# Nanobody mutations against a phospholipid transport substrate-binding protein

The target is a phospholipid transport system substrate-binding protein from Methylobacteriaceae.

Target sequence: MRLNRRTLLAAAAVLALLGSPRDLRAAEDPAVAPVTKLYAKFEEALKNGAGDLKTRLATVGDTLAATFDTKAMVATAVGPKWKTFKPEQQAALTEAFGTYFVTLYANRLSQAAGGKFEIKPQSETRGPNRVVSTRVSNKDGDDSDVDYVVNADNRVQDVLLNGNVSEVASMRAGFAEPLKTGGADGLLKFMRERTDGMLAKGTK

Starting nanobody, numbered sequentially along the chain: DVQLQESGGGLVQAGGSLRLSCAASGSIDSLYTVGWWRQAPGKEREFVARIFFKIVKVLADSVKGRFTISIDSAENTLALQMNRLKPEDTAVYYCFAEDKTFYWGQGTQVTVSS

Predicted starting complex, target first:
């Protein structure tokens, strides 16, 4: 075996280019790395077709939970009422949202079966956050731009569909009625019923 | 309703270990999520660890590599093994469970002395 100048230069260039637009490997951009891990798990879950929801959860669930800042997401989706909830209510909502969100994304993942995942190797700055641009296609050739808003802790706190539709803003719209009618307990019930619904139907 | 009973708290020297246990009145295997949160004096309650659907384990960054979470289905208990304890781990530790709603235990005090 030989180490040559290309091997040594590539290793040095990768280390020297962390945070640089010239390196195509995800490991050198800290904001991209969690998305690369996430998509590797998504591809693993889909390599033999979509499977069922529980199988996808077993494959991707821990990576989804580690990648997404679900506490930040649910607090934003609730909005100003979040500060009015007791600490134990905030904890319960964070846990219920984590379960709901992981189940939601594992459920949706079936739509990408037979498709592919592409990640732009350098993130872009957006205020205090980084944006990681990706493209997801399905087997029929339909593709979507999926952008991840990555915070300073290198965790995803929002997803932008086709460049402008915030997942967290969409969830806030959906959370409005249960919050209005039942406060924290109403939202807990709403998320549990949606999670149960997905699990009951998640044979695809 | 699910009732939760914590045990195993106490005083321990820094660098030591404790094992917390949480017994559930219903089948722990049927719950969506079981886990632990903690609250230090004057601080917000914070996530420590969870298992959901019996298969996905998540630990807070501050405890990764030191704490282990597990279910004993035969004993119908949730456990938190806490190793290499630091004074910063001093808190009341709450067991929680999620099914159709959320249940909390009464909490158990863990005190880590220097």
């Amino acid at each position: 075996m030989r180490l040559n100048r290309r091997t040594l230069l590539a290793a040095a260039a990768v280390l020297a280019l962390l945070g640089s637009p010239r390196d195509l490997r995800a490991a050198e951009d800290p904001a991209v790395a969690p998305v690369t891990k996430l998509y590797a798990k998504f591809e693993e879950a889909l390599k033999n077709g979509a499977g069922d929801l529980k199988t996808r959860l077993a494959t991707v669930g821990d990576t989804l939970a580690a990648t997404f800042d679900t506490k930040a997401m649910v607090a934003t989706a609730v909005g100003p009422k979040w500060k009015t909830f007791k600490p134990e209510q905030q904890a319960a909502l964070t846990e219920a949202f984590g379960t709901y969100f992981v189940t939601l994304y594992a459920n949706r993942l079936s739509q990408a079966a037979g498709g592919k995942f592409e990640i732009k190797p350098q993130s872009e700055t957006r205020g205090p956050n980084r944006v990681v641009s990706t493209r997801v296609s399905n087997k029929d050739g339909d593709d979507s731009d999926v952008d991840y808003v990555v915070n300073a802790d290198n965790r995803v706190q929002d997803v932008l569909l086709n460049g402008n539709v915030s997942e967290v803003a969409s969830m806030r719209a959906g959370f409005a009625e249960p919050l209005k009618t039942g406060g924290a307990d109403g939202l807990l019930k709403f998320m549990r019923e949606r999670t149960d619904g997905m699990l009951a139907k998640g044979t695809k | 309703d699910v009732q939760l009973q914590e045990s195993g708290g106490g005083l321990v020297q820094a660098g030591g270990s404790l094992r917390l246990s949480c017994a559930a009145s219903g089948s722990i295997d049927s719950l969506y999520t079981v886990g632990w949160w903690r609250q230090a004096p004057g601080k917000e309650r914070e996530f420590v660890a969870r298992i959901f659907f019996k298969i996905v384990k998540v630990l807070a960054d501050s405890v990764k590599g030191r704490f282990t979470i597990s279910i004993d289905s035969a004993e119908n208990t949730l456990a938190l093994q806490m190793n290499r304890l630091k004074p910063e781990d001093t808190a009341v530790y709450y067991c929680f469970a999620e099914d159709k709603t959320f249940y909390w235990g009464q909490g158990t005090q863990v005190t880590v002395s220097s």

All structures and binding effects here are computed estimates that only experiments could confirm.

## CDR1 and CDR3 along the target's helices

Trial 1 swaps in Y32L, E98F and D99R, which is predicted to leave a much weaker binder than the starting design, our first incumbent. Originally, Y32 in CDR1 lies against target T195, D196 and L199 and hydrogen bonds to D196. In CDR3, E98 hydrogen bonds to target T99 and forms a salt bridge with R192, which D99 also holds through a backbone hydrogen bond. The variant has no reliable pose, and the blame cannot be divided.

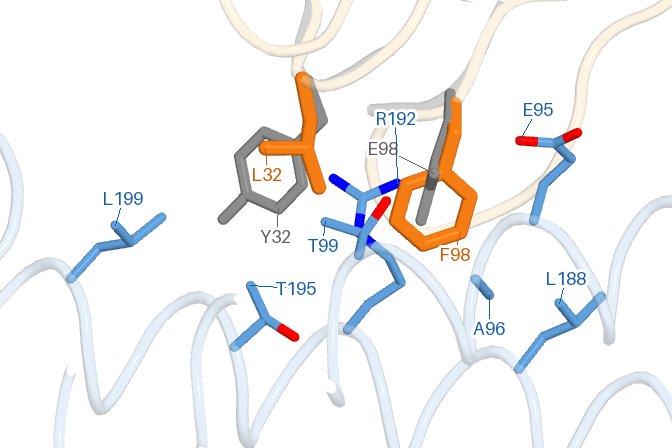
Y32L and E98F laid onto the earlier pose near target T99, R192 and T195, with old side chains gray, new ones orange and target residues blue. In every panel, a dashed line is a polar contact in that particular model; the discussion ignores those that don't recur across predictions.

In trial 2, the modelled interface after Y32N, I55M and F102W is plausibly far less stable. The incumbent's I55 in CDR2 touches target A58, and F102 in CDR3 covers A92, E95 and A96. Asparagine shortens the reach of position 32, while tryptophan needs extra room against a helix. Either could matter, but the variant cannot be placed with confidence.

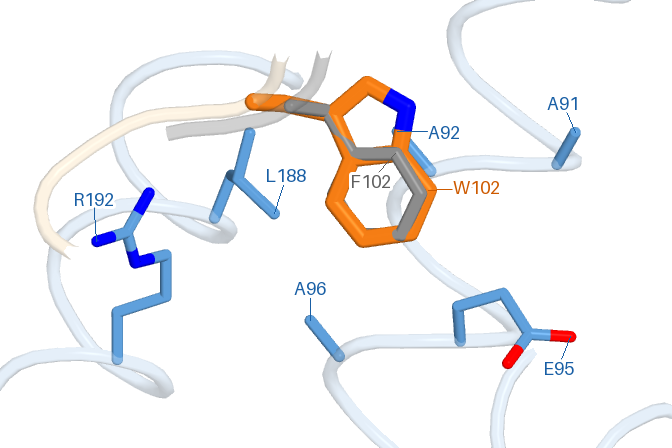
F102W near target A92, E95 and A96.

Trial 3 checks K100E in silico, and it looks like a major downgrade. K100 in CDR3 only grazes target R192, so that contact hardly explains why the pose becomes uncertain. An acid near an arginine sounds attractive, but this one follows the binder's E98 and D99, and three consecutive negative charges may unsettle the loop.

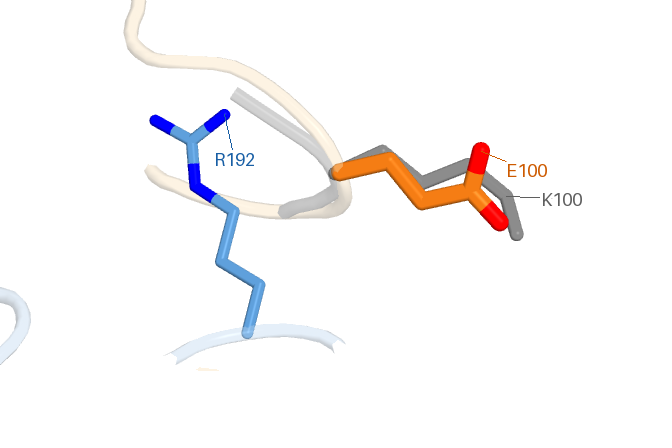
K100E near target R192.

For trial 4, the model suggests that Y32F, T33K, V56L and F102Y leave affinity much lower than before. Y32 loses the hydroxyl suited to bonding with target D196, and T33, which hydrogen bonds to target T99, becomes long and charged. V56, against target G61 and D62, grows, as does F102. No dependable pose emerges to separate these effects.

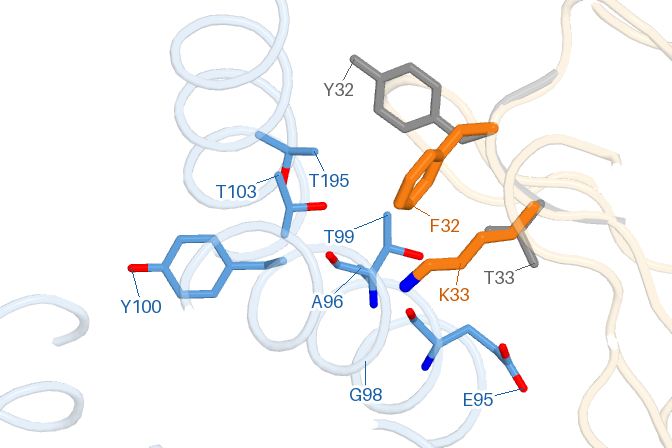
Y32F and T33K laid onto the earlier pose near target E95, T99 and T195.

After K54G, D99H, K100D and F102L in trial 5, the predicted affinity is lower. The binder's K54 in CDR2 has no lasting contact to lose, but the others alter the CDR3 stretch facing target R192 and A92. With the pose again unresolved, no single mutation can be held responsible.

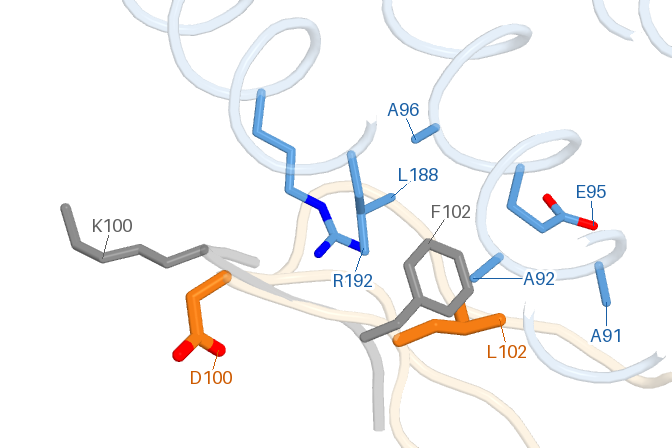
F102L and K100D near target A92, E95 and R192.

## CDR2 and the surface around A65

Trial 6 combines F52I, K54S, V58S and D99R, and probably gives a better binder in the model. In CDR2, F52 touches target V102, whereas I52 meets both V102 and T99, so a compact branched side chain may fit this helix more closely. S54 still has no regular partner, and S58 only brushes target A65, where valine made fuller contact. The binder's K57 gains a backbone hydrogen bond to target D62 as V56 loses touch with it.

R99 keeps only slight contact with target R192, and E98 loses its salt bridge, so those interactions appear dispensable here. All four mutations enter the new incumbent and share the credit.

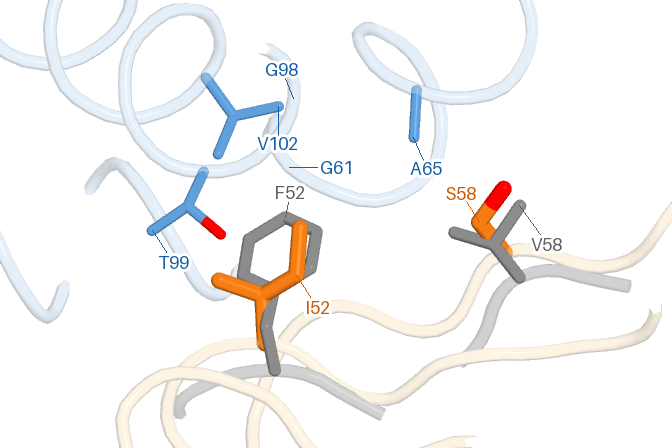
F52I and V58S near target A65, T99 and V102.

Trial 7 swaps in S58I, leaving what is expected to be a much weaker binder. Isoleucine restores contact with target A65, but the K57 backbone bond to target D62 and the E98 bond to target T99 both disappear, and Y32 shifts from target T195 toward R192. The added bulk may nudge the binder out of register, so filling one gap costs hydrogen bonds elsewhere.

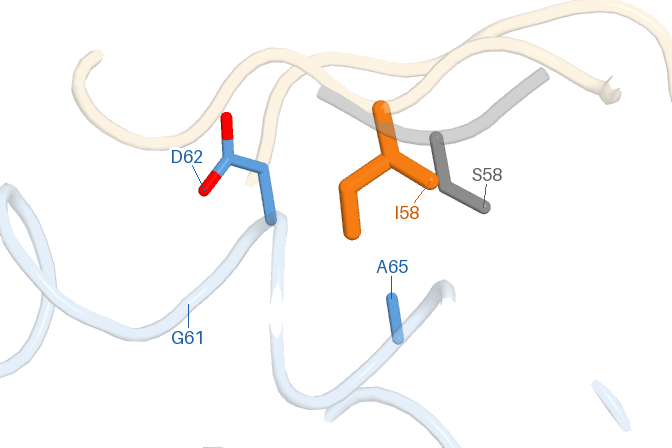
S58I near target G61, D62 and A65.

## CDR1 beside T99 and D196

In trial 8, the computed interface after Y32F, I55T and F102W is plausibly far less stable. The incumbent's Y32 touches target T99, T195 and L199 and bonds to D196, which phenylalanine's ring cannot do. Threonine makes the contact with target A58 more polar, and tryptophan enlarges a residue already meeting target A92, E95, A96 and L188. The variant has no trustworthy pose, so these remain suspicions.

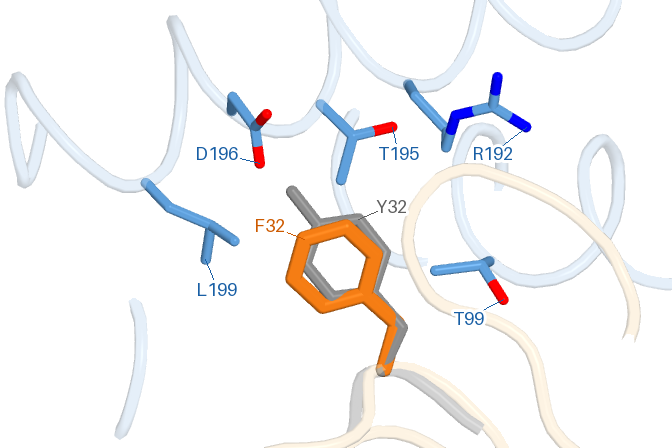
Y32F laid onto the earlier pose near target T99, T195, D196 and L199.

Trial 9 checks Y32L alone in silico, and it looks like a large downgrade. Leucine gives up tyrosine's contacts with target T99, T195 and L199 and its hydrogen bond to D196, touching R192 instead. E98 regains its salt bridge with target R192, without making up the loss. With the mutation isolated, we can infer that tyrosine's ring, its hydroxyl or both matter.

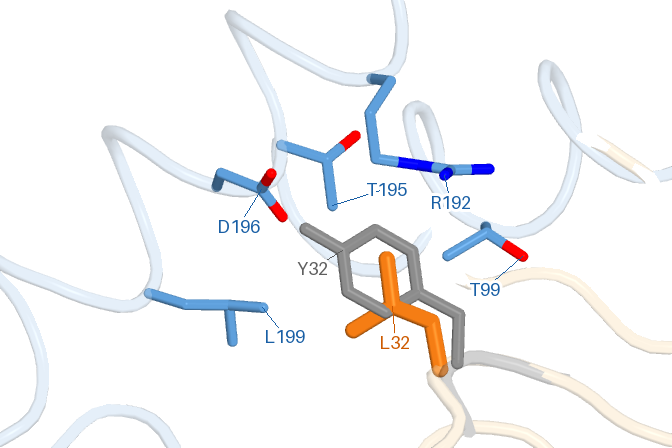
Y32L near target T99, R192 and D196.

For trial 10, the model suggests that T33S leaves affinity higher than before. Threonine hydrogen bonds to target T99, while serine only skims it, and neighboring Y32 picks up contact with target R192. Removing a methyl group may let CDR1 settle more comfortably, although the contacts explain the gain only partly. T33S joins the incumbent.

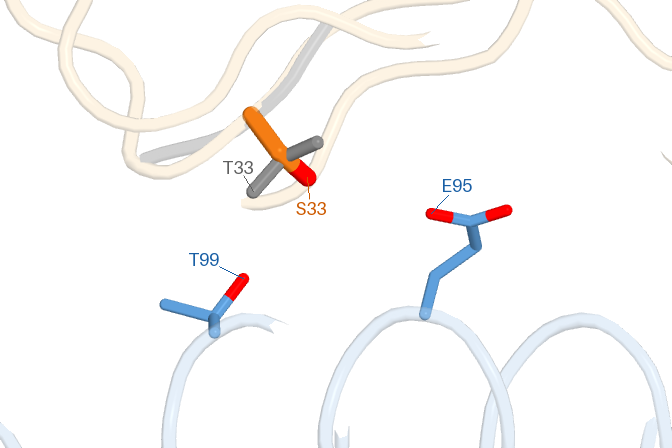
T33S near target E95 and T99.

After Y32L on this new background in trial 11, the predicted affinity is far lower. This comparison is cleaner: both tyrosine and leucine touch target T99 and R192, but only tyrosine hydrogen bonds to D196. That points to the hydroxyl, held out on a rigid ring toward the carboxylate, as something hydrophobic contact alone does not replace.

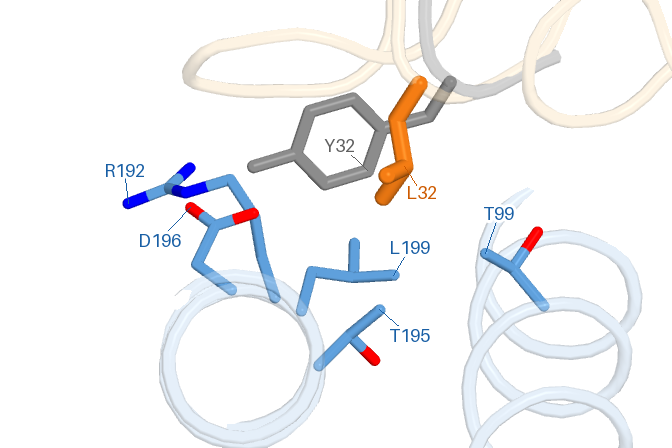
Y32L near target T99, R192 and D196.

## CDR3, CDR2 and the patch from E95 to L199

Trial 12 brings together E98F, K100E and F102L, and the predicted verdict is probably a much better binder. E98 touches target A96 and bonds to T99, whereas F98 spreads across E95, A96, L188 and R192. Glutamate and arginine have nonpolar stems, so together with alanine and leucine they can plausibly seat an aromatic ring. L102 adds target A91 to its contacts with A92 and E95. E100 keeps the backbone hydrogen bond that K100 now makes to target R192.

Elsewhere, S33 gains a hydrogen bond to target E95, F53 in CDR2 reaches target T195, and framework W37 loses its contacts with target T94 and E95. All three mutations are carried forward, with none isolated as the cause. Each appeared earlier in a losing variant, so context matters. E100 now follows F98 and R99 instead of two acids, which may explain the contrast with trial 3.

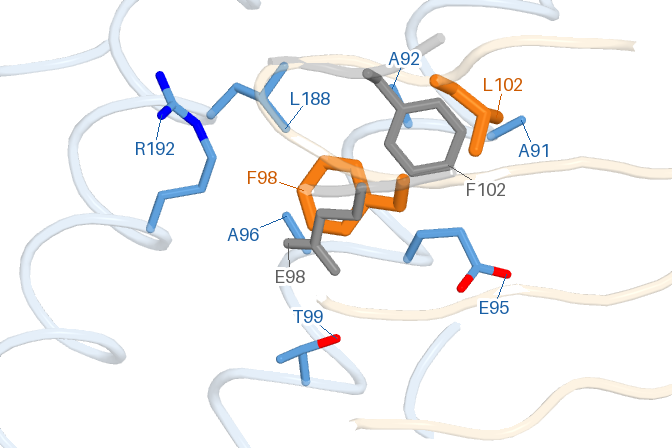
E98F and F102L near target A91, E95, A96, L188 and R192.

Trial 13 swaps in Y32W, F53W, I55A and V56L, leaving a far weaker binder by prediction. The incumbent's F53 bridges target L57, T99, T195 and L199, I55 meets target K54 and A58, and V56 sits against target G61. Two tryptophans may crowd the area around T99, while Y32's hydroxyl is removed and alanine offers less surface. No convincing pose is available to test those ideas.

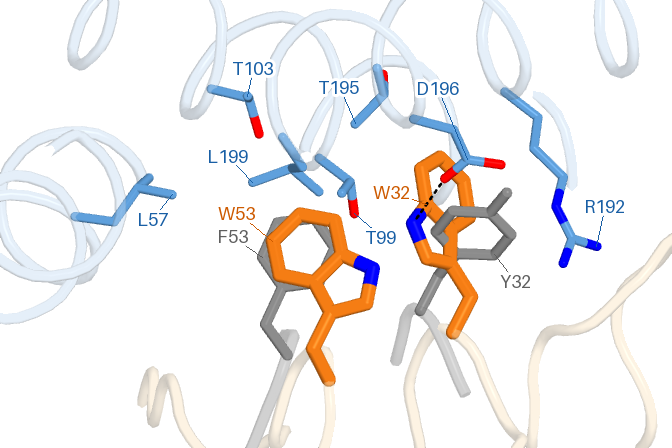
Y32W and F53W near target L57, T99, D196 and L199.

In trial 14, the modelled interface after I52L, F53R, I55V and F98S is plausibly much less stable. L52 trades target V102 for L199, and V55 retains only a faint touch on target K54. R53 exchanges phenylalanine's broad contacts for a salt bridge with target D196, while S98 hydrogen bonds to target E95 and R192.

The pose shifts, Y32 loses its hold on target T99 and D196, and the binder's framework D61 comes close to the like-charged target D62, despite gaining a backbone bond to it. The new polar interactions apparently cannot pay for these changes and the loss of two aromatic rings.

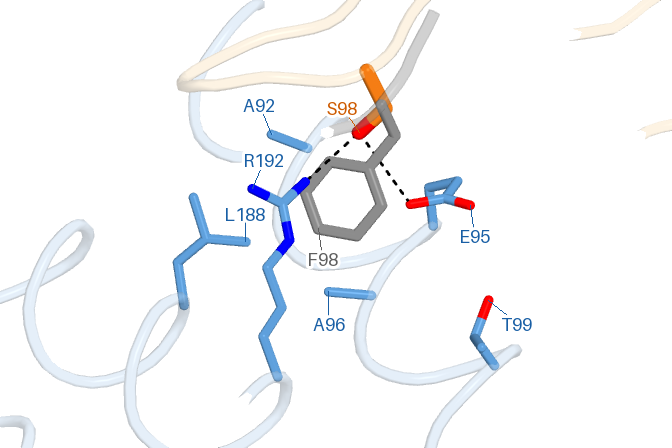
F98S near target E95, A96, L188 and R192.

Trial 15 checks F96Y in silico, and it looks like a wash. F96, at the base of CDR3, rests against target E95, and tyrosine keeps that contact while adding a hydrogen bond. The bond may only repay the cost of taking water away from both partners. The incumbent keeps F96.

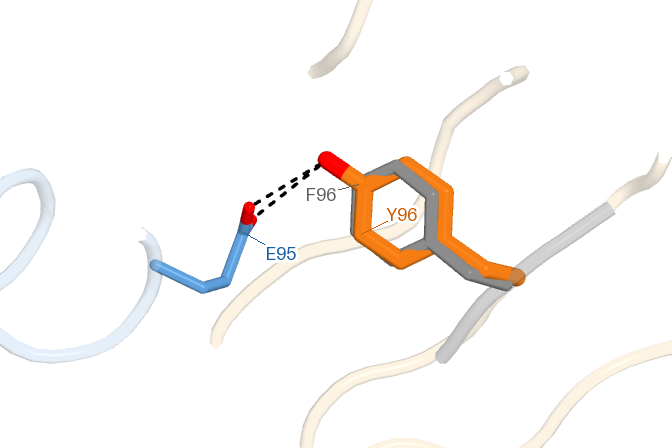
F96Y near target E95.

For trial 16, the model suggests that F53Y, F98D, R99F and T101P leave affinity far lower than before. Y53 adds a hydrogen bond to target T103 but loses T195, and D98 swaps the ring's wide coverage for a salt bridge with target R192. F99 gives up a marginal contact with R192, while P101 grazes R192 instead of target L188.

W37 recovers its contacts with target T94 and E95, but the S33 bond to target E95 and the E100 backbone bond to target R192 vanish. Losing the ring at 98 is a plausible cause, though proline could also distort CDR3.

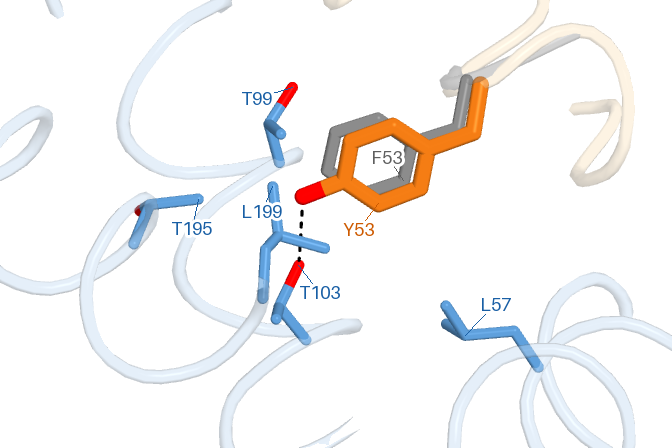
F53Y near target L57, T99, T103 and L199.

## What this target wants from a binder

The best design comes from trial 12 and is predicted to bind far better than the start. It carries T33S, F52I, K54S, V58S, E98F, D99R, K100E and F102L.

Final sequence: DVQLQESGGGLVQAGGSLRLSCAASGSIDSLYSVGWWRQAPGKEREFVARIIFSIVKSLADSVKGRFTISIDSAENTLALQMNRLKPEDTAVYYCFAFRETLYWGQGTQVTVSS

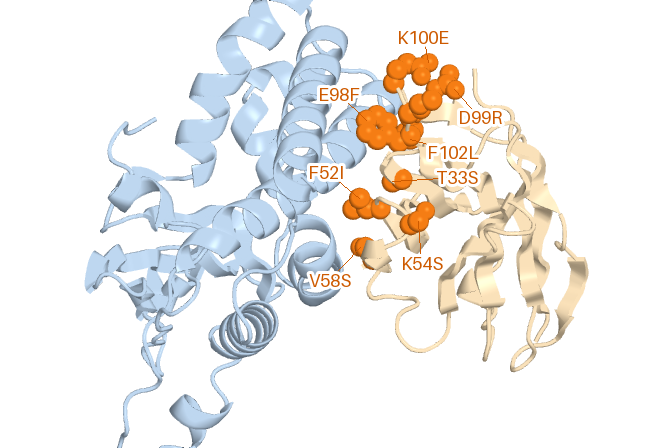
The final complex, with the target pale blue, the binder pale orange and side chains that differ from the start as orange spheres.

The predictions favor tyrosine at binder position 32, bonded to target D196, and serine over threonine at 33. At 58, they prefer serine to isoleucine. These preferences have direct support from single mutations, as does the tolerance for either phenylalanine or tyrosine at 96.

Combined mutations suggest a largely nonpolar core: F53 across target L57, T99, T195 and L199, F98 over target A96, L188 and R192, and aliphatic I52 and L102 against the helix running from target A91 to V102. Around it, the binder's R50 forms a salt bridge with target E95, and K57 and E100 make backbone hydrogen bonds to target D62 and R192.

More tentatively, the predictions argue against tryptophan at 32, 53 or 102, a run of acids at 98 to 100, and trading the rings at 53 and 98 for salt bridges or hydrogen bonds. Charged as this surface is, they favor close nonpolar fit with a few well-placed polar contacts.